# A helical minibinder against the ankyrin repeat protein PA3287

The target is PA3287, a putative ankyrin repeat protein from Pseudomonas aeruginosa. The site spans helices rich in methionine and aromatic residues, bordered by loops that carry charged and polar groups.

Target sequence: MTDSPRPELDMETQEFVHQLFDLARQGNSQRLEQLLQQGLPPNLRNHKGDSLLMLASYHGHADTVRLLLAYKADPDLRNLAGQTPLAGAAFKGDLAMVELLLAGGADVEGASADGKTALMMAAMFNQAEVAASLLAHGARRDAQDAAGLTPLAAARMMNAEATVALLSRPH

Starting binder, 73 residues: MKELAKEIVKEFKEKFGEKDPDDFSNQELLTLFLNYIHKEVKEAQDGELGLNDEEAEELAKESAKEFKKEYGI

Here is the predicted structure of the unmutated complex.
């Protein structure tokens, strides 16, 4: 088995790659659009596996997310921690971003390696408006993660009162 | 239950350390904690303590409360 560490890139290339992902974190749509027009692949991932879309979406930069989706960024790319852009937006309670990602084709059932969906993330962190939107878009309220936890069970364990109330309603 | 909850969170903190200042580290930390508390509560039900479902839920809730306090979330 010979997976030696990746050779160190030269300093100029490392700085460019770092600055590229910083553009997404900062929501610099104008600079990113110029690079995309010049052929920048939209699904590049950094050393943590974060895509440009992941960083833009997590930081709430809707215009940058729209731009990246227009250039065929895949909204379902997972980082190395197994997180999706939709789950990150759900964790943050960013309803507008959740709906933008879904409109851009994100899988409402997209799950981490351990089976946690965006609905599970919203439930755990008491993001009731996001949870309601995910349910309205067809999220399965009873989807179990790898350990058998449902969104309601996770919300109860985390004392997420608003999402417990939402998820406890008769359906 | 509060004392057991404090021990669970103390052990979690020893295993997984301080939260990472990166925004994504909070999502990872919450996920790790949920998995950890689910395992610990299950062991308390199936093992020597023999907690019933109501006691297990109380332990989970107290542990989550302690966790949020320790991590400022």
């Amino acid at each position: 088995m010979t997976d030696s560490p990746r050779p160190e890139l030269d300093m100029e290339t490392q700085e460019f790659v770092h600055q590229l992902f910083d553009l997404a974190r900062q929501g610099n749509s104008q600079r990113l659009e110029q690079l995309l027009q010049q052929g920048l692949p939209p699904n590049l991932r950094n050393h943590k596996g974060d895509s440009l879309l992941m960083l833009a979406s997590y930081h709430g930069h809707a215009d940058t997310v729209r731009l990246l989706l227009a250039y065929k960024a895949d909204p379902d790319l997972r980082n190395l921690a197994g997180q999706t852009p939709l789950a990150g937006a759900a964790f943050k309670g960013d309803l507008a971003m959740v709906e933008l990602l879904l409109a851009g084709g994100a899988d409402v059932e997209g799950a981490s390696a351990d089976g946690k969906t965006a609905l599970m993330m919203a439930a755990m962190f008491n993001q009731a408006e996001v949870a309601a939107s995910l349910l309205a878009h067809g999220a399965r309220r009873d989807a179990q993660d790898a350990a058998g936890l449902t969104p309601l069970a996770a919300a109860r364990m985390m004392n997420a009162e608003a999402t417990v109330a939402l998820l406890s309603r008769p359906h | 239950m509060k004392e057991l909850a404090k021990e669970i969170v103390k052990e979690f903190k020893e295993k997984f350390g301080e939260k990472d200042p990166d925004d994504f580290s909070n999502q990872e930390l919450l996920t790790l904690f949920l998995n950890y508390i689910h395992k610990e509560v299950k062991e308390a039900q199936d093992g020597e303590l023999g907690l019933n479902d109501e006691e297990a839920e109380e332990l989970a809730k107290e542990s989550a409360k302690e966790f949020k306090k320790e991590y400022g979330i």

All structures and effects on binding here are computed from models of the complex, not measured. The binder meets the site with helix 2, the loop before it and helix 3. Each mutant is made from, and compared with, the best design so far, called the template.

## The loop, the helical face and the C-terminus

Mutant 1 swaps binder Phe24 to Leu. Predicted recognition of the target is about equal to the template's, so Phe stays. In the loop, Phe24 lies against target Met54, Leu55 and Tyr58. Leu gives up Leu55, keeps the others and makes a backbone hydrogen bond to target Gln83, suggesting that this patch does not require a ring.

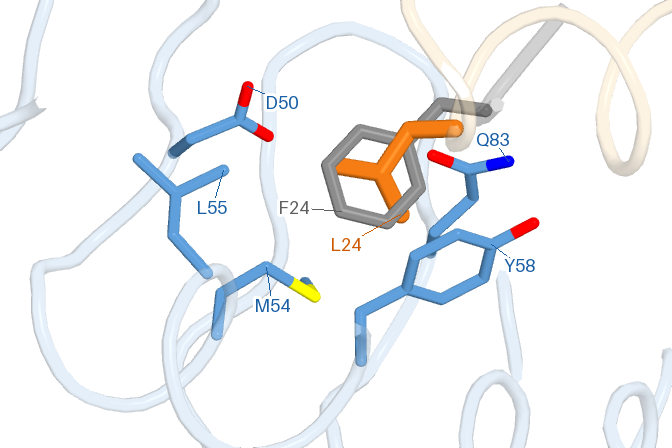
Binder Phe24 to Leu, with the old side chain gray, the new one orange, and target residues including Met54, Leu55 and Tyr58 blue. Throughout, dashed lines are the polar contacts of just the one model drawn; the description keeps to bonds found in a majority of the models.

Mutant 2 combines binder Phe24 to Tyr, Gln27 to Leu, Ile37 to Phe and Lys61 to Asn. According to the prediction, it binds far worse than the template. The swaps put a hydroxyl at the hydrophobic loop contact, remove the amide that bonds to target Gln83, and alter the partners of target Met157 and Asn159. The binder cannot be placed reliably, so the cause stays open.

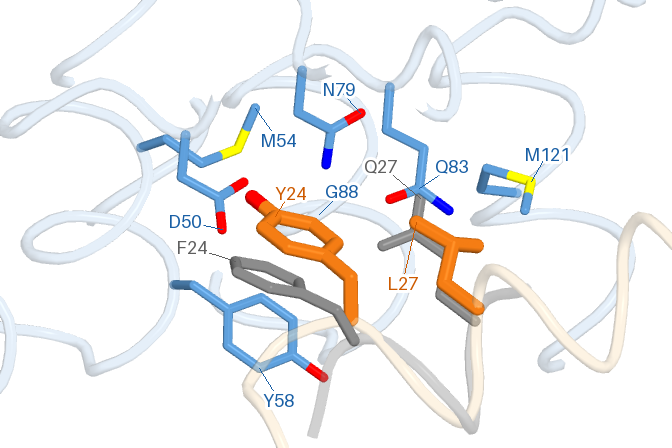
Binder Phe24 to Tyr and Gln27 to Leu, with target Met54, Tyr58, Gln83 and Met121.

Mutant 3 swaps binder Ile73 to Leu. Its modelled hold on the target is stronger, and it becomes the template. Neither isomer makes steady contact from this C-terminal position, and binder Asp23 loses its backbone hydrogen bond to target Tyr58. The contacts do not explain the gain.

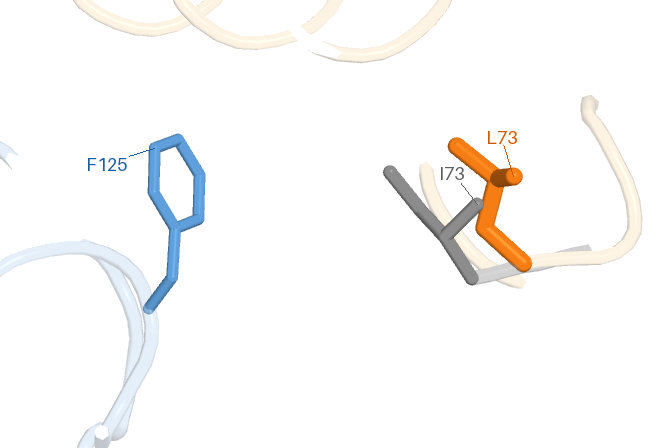
Binder Ile73 to Leu, with target Phe125.

Mutant 4 carries binder Leu34 to Ile, Asn35 to Asp, His38 to Arg and Ala60 to Tyr. Predicted recognition is far poorer, with no dependable placement. In the template, Leu34 of helix 2 nests among target Met124, Leu149, Ala154, Met157 and Met158, while binder His38 covers target Ala147, Leu149 and Met157. A β-branched residue or a long cation may fit this hydrophobic surface badly, but neither is tested alone.

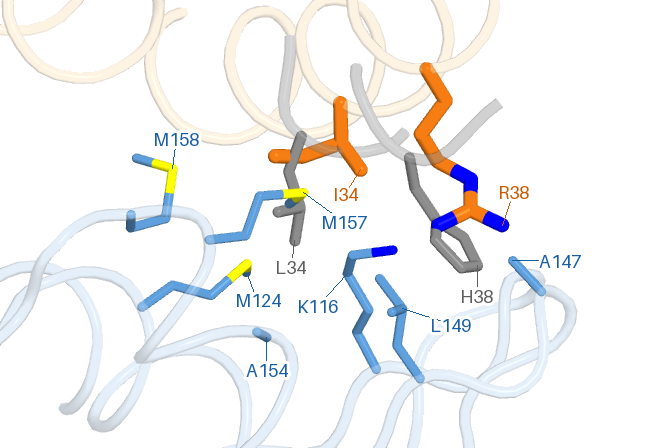
Binder Leu34 to Ile and His38 to Arg, with target Met124, Leu149, Met157 and Met158.

Mutant 5 swaps binder Thr31 to Gly. It is predicted to bind far worse than the template. Thr31 rests against target Lys116, whereas Gly only grazes Lys116 and Met124, and binder Asp23 loses a salt bridge to target Arg25. In this template the lost packing may be costly, and glycine can also loosen a helix.

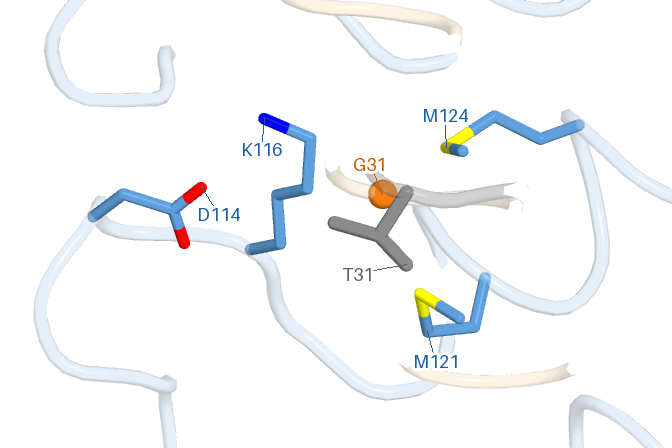
Binder Thr31 to Gly, with target Asp114, Lys116, Met121 and Met124.

## Helix 2 and the target's charged loops

Mutant 6 combines binder Phe24 to Leu, Gln27 to Trp, Leu34 to Phe and Asn35 to Asp. The computed hold is essentially unchanged, and the template stays. Trp27 keeps target Phe91 and Met121 and spreads to Met54, Tyr58, Gln83, Ala87 and Gly88, while binder Leu24 retains only target Tyr58. Binder Phe34 keeps the leucine's partners and adds target Lys116, which also pairs with the new Asp35. Gains and losses may cancel.

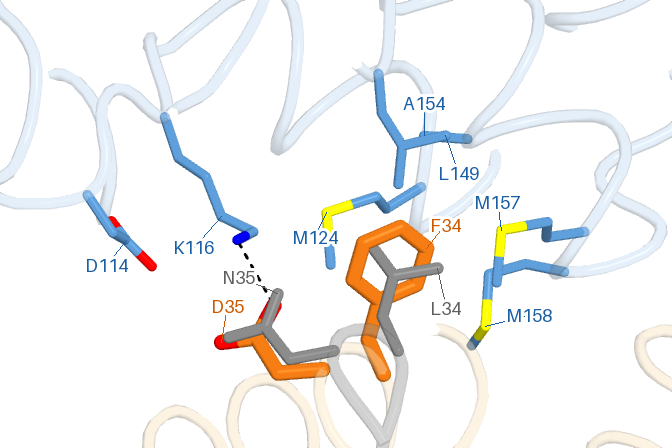
Binder Leu34 to Phe and Asn35 to Asp, with target Asp114, Lys116, Met124 and Met157.

Mutant 7 makes the binder Asn35 to Asp swap alone. Predicted recognition matches the template's, so Asn stays. The amide hydrogen-bonds to target Asp114 and Lys116. The carboxylate instead forms a salt bridge with Lys116 but sits near target Asp114 and Asp145, where repulsion plausibly offsets the attraction.

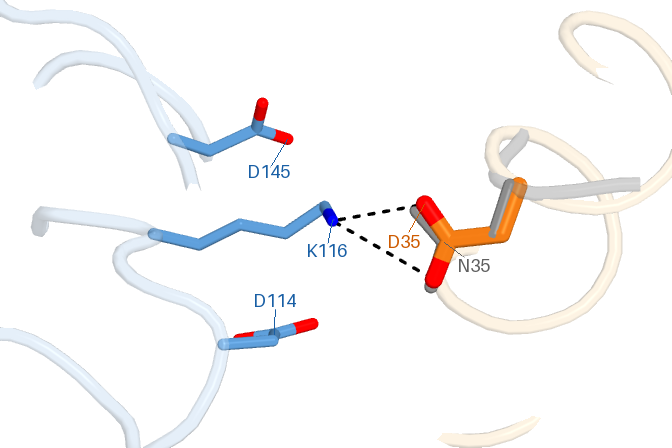
Binder Asn35 to Asp, with target Asp114, Lys116 and Asp145.

Mutant 8 carries binder Phe24 to Leu, Leu34 to Ile, His38 to Glu and Ala60 to Tyr. According to the prediction, it binds far worse, and its position on the target is uncertain. As in mutant 4, both residues covering target Leu149 change together. The charge at binder position 38 is now reversed, so positive charge cannot be the shared cause.

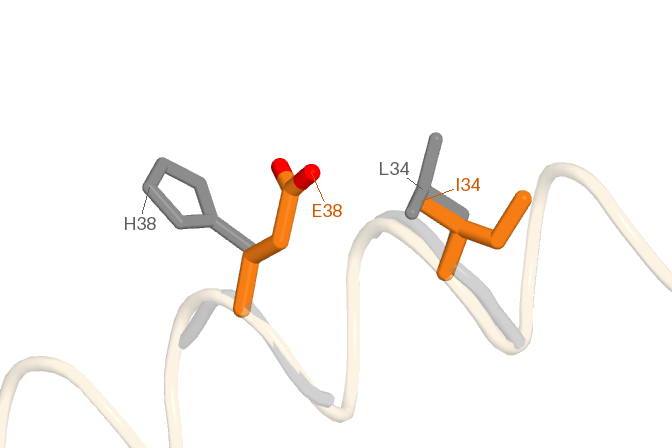
Binder Leu34 to Ile and His38 to Glu, with the old binder laid onto the new pose and no target residue near enough to draw.

Mutant 9 combines binder Gln27 to Phe, Asn35 to Gln, Ala60 to Glu and Lys68 to Leu. The predicted hold is far weaker, with no trustworthy complex to inspect. The swaps lengthen the amide facing target Asp114 and Lys116, put a charge where alanine meets target Met157, and remove the amine that bonds to the backbone of target Met158. Any of these, or the new ring, could contribute.

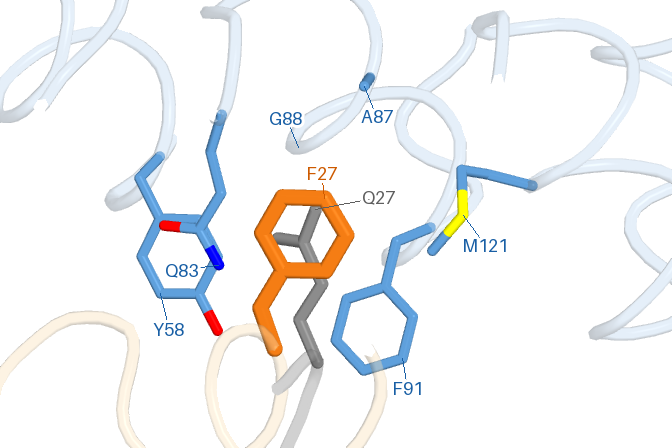
Binder Gln27 to Phe, with target Tyr58, Gln83, Phe91 and Met121.

## The target's aromatic patch and the rim of the site

Mutant 10 swaps binder Leu30 to Ala. Predicted recognition is greatly improved, and this becomes the template. From helix 2, Ala still touches target Phe91 and Phe125. Binder Phe67 now reaches target Met158 and binder Leu73 reaches target Phe125, although binder Lys61 loses its backbone hydrogen bond to target Asn159. The smaller side chain probably lets the binder settle more comfortably against the target's rings.

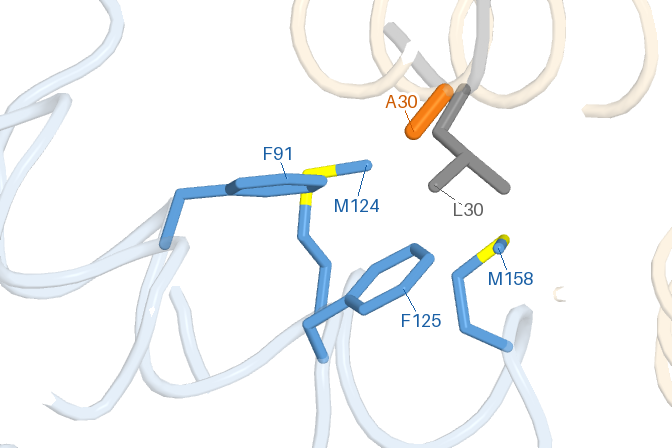
Binder Leu30 to Ala, with target Phe91, Met124, Phe125 and Met158.

Mutant 11 swaps binder Lys68 to Gln. It is predicted to bind slightly worse than the template. Lys68, on helix 3, donates a hydrogen bond to the backbone of target Met158. Gln only brushes that residue, perhaps because it is too short to keep the bond.

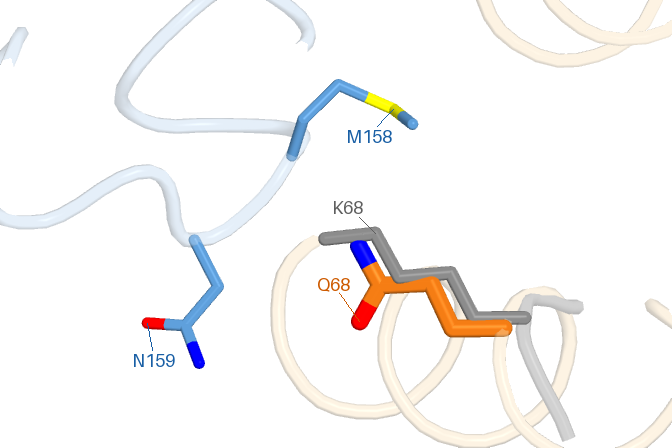
Binder Lys68 to Gln, with target Met158 and Asn159.

Mutant 12 swaps binder Asp22 to Trp. The modelled hold is about the same, and Asp stays. This loop position trades a salt bridge with target Lys48 for packing against Lys48 and Ala81. Either kind of contact seems to serve at this edge of the site.

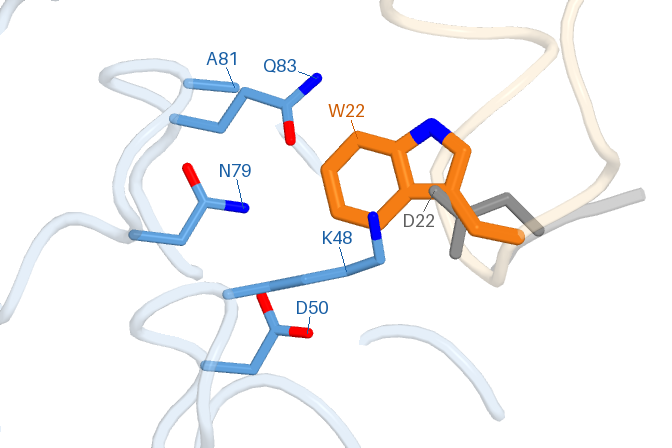
Binder Asp22 to Trp, with target Lys48, Asp50 and Ala81.

Mutant 13 carries binder Ala30 to Ser, Tyr36 to Phe, Ile37 to Gln and Ala60 to Tyr. Predicted recognition is level with the template's, so the set is not adopted. Ser30 keeps target Phe125 but loses Phe91. Binder Gln37 hydrogen-bonds to the backbone of target Met157, a residue that Ile hardly reaches. Binder Tyr60 leans on that methionine as Ala does, and position 36 has no steady contact either way.

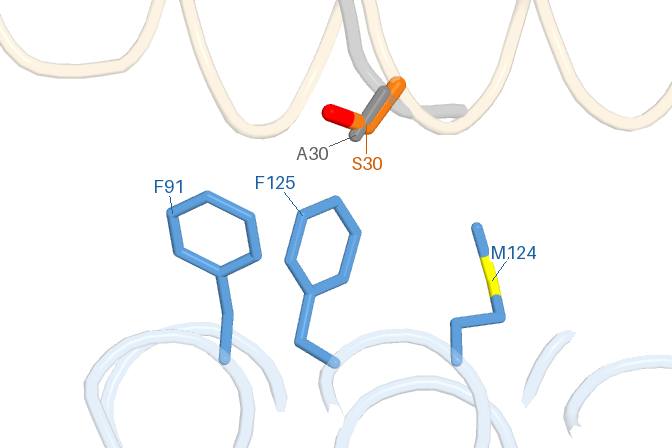
Binder Ala30 to Ser, with target Phe91, Met124 and Phe125.

Mutant 14 swaps binder Asn26 to Phe. According to the prediction, it binds far worse. Both side chains touch target Phe91 from early in helix 2, but binder Asp22 and Asp23 lose their salt bridges to target Lys48 and Arg25, respectively. The bulky ring may shift the neighbouring loop away from its charged partners.

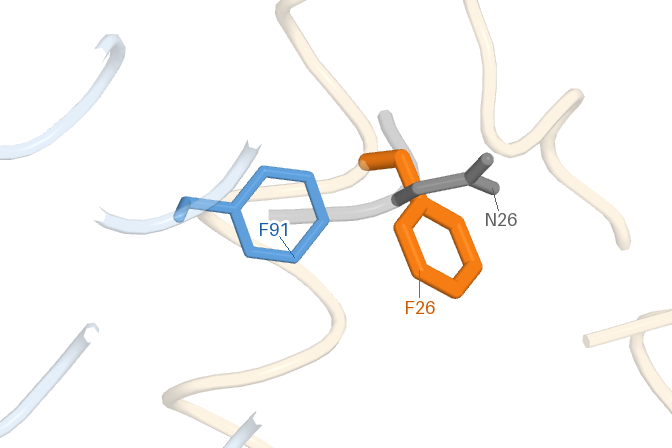
Binder Asn26 to Phe, with target Phe91.

Mutant 15 swaps binder Gln27 to Phe. The computed hold is much the same, so Gln stays. The ring keeps target Gln83, Phe91 and Met121 and adds Tyr58, Ala87 and Gly88. Meanwhile binder Leu34 and Phe67 lose target Met158, so broader packing here may be paid for farther along the interface.

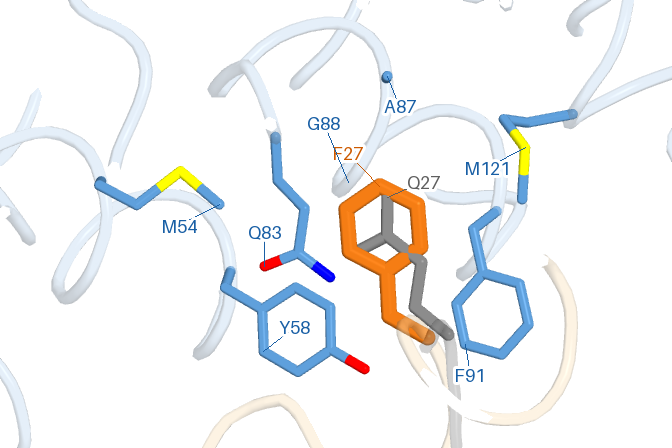
Binder Gln27 to Phe, with target Tyr58, Gln83, Ala87, Gly88 and Phe91.

Mutant 16 swaps binder Phe24 to Ser. Predicted recognition is far poorer than in the template. Packing against target Asp50, Met54, Leu55, Tyr58 and Gln83 gives way to a hydrogen bond with Gln83. Since Leu is tolerated here, the likely loss is hydrophobic bulk, which a small polar group cannot replace.

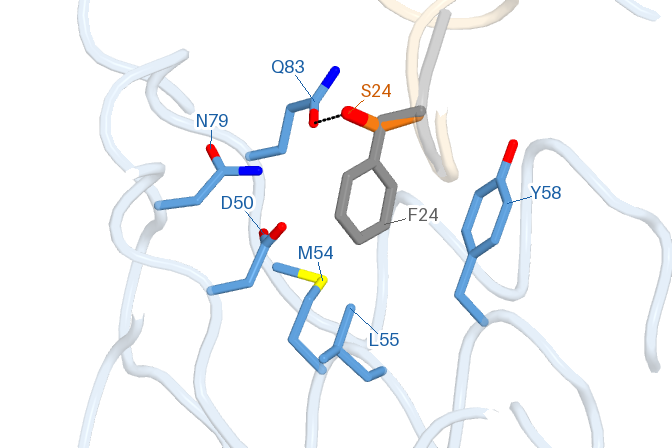
Binder Phe24 to Ser, with target Met54, Leu55, Tyr58 and Gln83.

## The middle of helix 2 and its neighbours

Mutant 17 combines binder Ala30 to Ser, Thr31 to Gly, Ile37 to Gln and Ala60 to Tyr. It is predicted to bind better, and all four swaps enter the template. Ser30, Gln37 and Tyr60 make the same contacts as in mutant 13. Gly31 all but releases target Lys116, which binder Leu34 now touches.

This design differs from mutant 13 only in having Gly31 and keeping Tyr36, so the gain may lie with either, given the other swaps. The contrast with mutant 5 suggests that the effect of glycine depends on its surroundings, perhaps on a small residue at binder position 30.

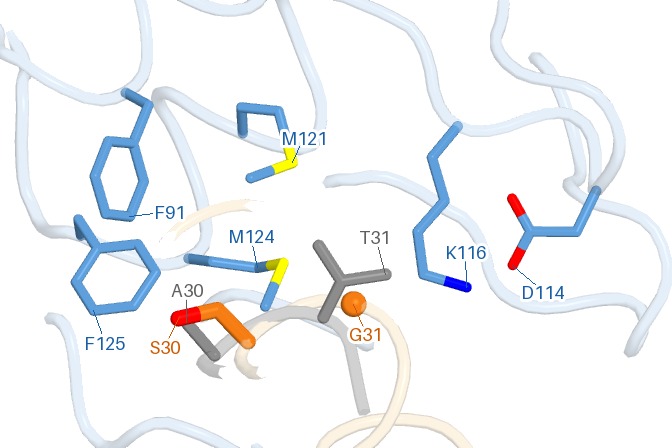
Binder Ala30 to Ser and Thr31 to Gly, with target Phe91, Lys116, Met124 and Phe125.

Mutant 18 carries binder Phe24 to Leu, Gln27 to Phe, Ser30 to Ala and Gly31 to Asn. The modelled hold is about unchanged, and the template stays. Phe27 spreads onto target Tyr58, Ala87, Gly88 and Met121, and binder Ala30 regains target Phe91. Binder Asn31 bonds to target Asp114 and rests on Lys116, while binder Leu24 loses target Asp50 and Leu55. The added contacts bring no net predicted benefit.

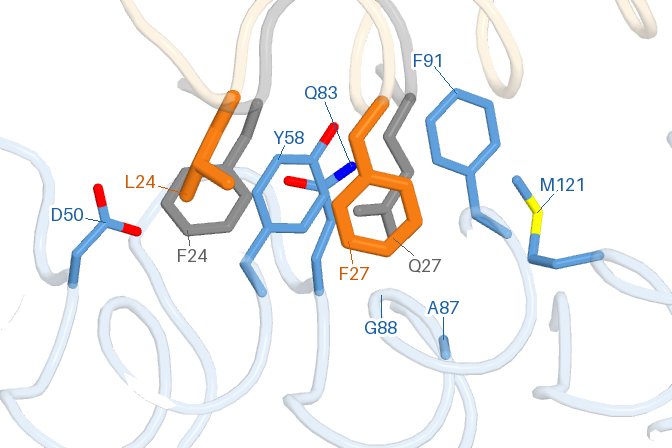
Binder Gln27 to Phe and Phe24 to Leu, with target Asp50, Tyr58, Gln83 and Phe91.

Mutant 19 combines binder Ser30 to Ala, Gly31 to Ala, Leu34 to Ile and His38 to Arg. Predicted recognition is far poorer, and the complex is too uncertain to read new contacts from. The residues covering target Leu149 and Met157 are again replaced together, as in mutants 4 and 8. The recurrence casts suspicion on that pair without separating its members.

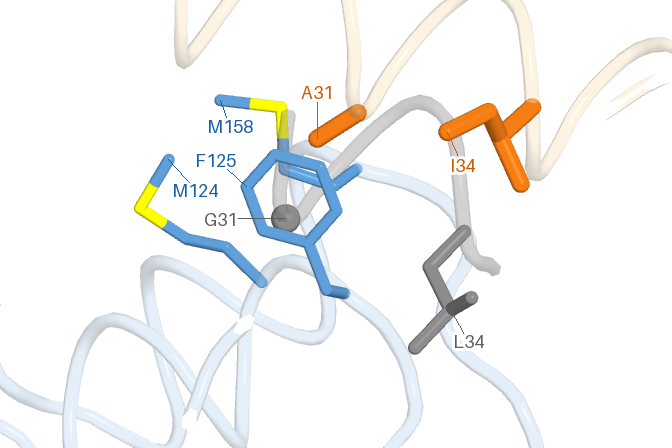
Binder Leu34 to Ile and Gly31 to Ala, with the old binder laid onto the new pose and target Met124, Phe125 and Met158 drawn.

## The whole interface

The best design is mutant 17, predicted to bind far better than the start. Its net swaps are Leu30 to Ser, Thr31 to Gly, Ile37 to Gln, Ala60 to Tyr and Ile73 to Leu.

Final binder: MKELAKEIVKEFKEKFGEKDPDDFSNQELSGLFLNYQHKEVKEAQDGELGLNDEEAEELYKESAKEFKKEYGL

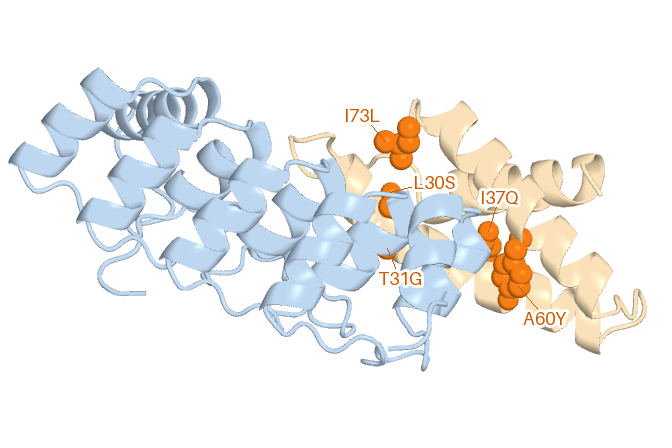
The final complex, with the target pale blue, the binder pale orange and the side chains that differ from the start as orange spheres.

The predictions favor two hydrophobic anchors with a small residue between them. Binder position 24 takes Phe or Leu against target Met54 and Tyr58. Binder Leu34 fills the cluster of target Met124, Met157 and Met158, with Phe tolerated in one combination and binder His38 alongside. Position 30, facing target Phe91 and Phe125, favors Ala over Leu and accepts Ser in combination.

Around these, the favored design keeps salt bridges from binder Asp22 and Asp23 to target Lys48 and Arg25, and hydrogen bonds from binder Gln37 and Lys68 to the target backbone at Met157 and Met158. There is latitude in the binder for Trp at 22, Phe at 27 or Asp at 35, and Leu is preferred to Ile at 73.

The predictions argue against a small polar residue at binder position 24, a bulky ring at 26, and Ile at 34 together with a charged residue at 38. Gly31 is disfavored in the template bearing Leu30, and appears in an improved design only alongside Ser30, Gln37 and Tyr60.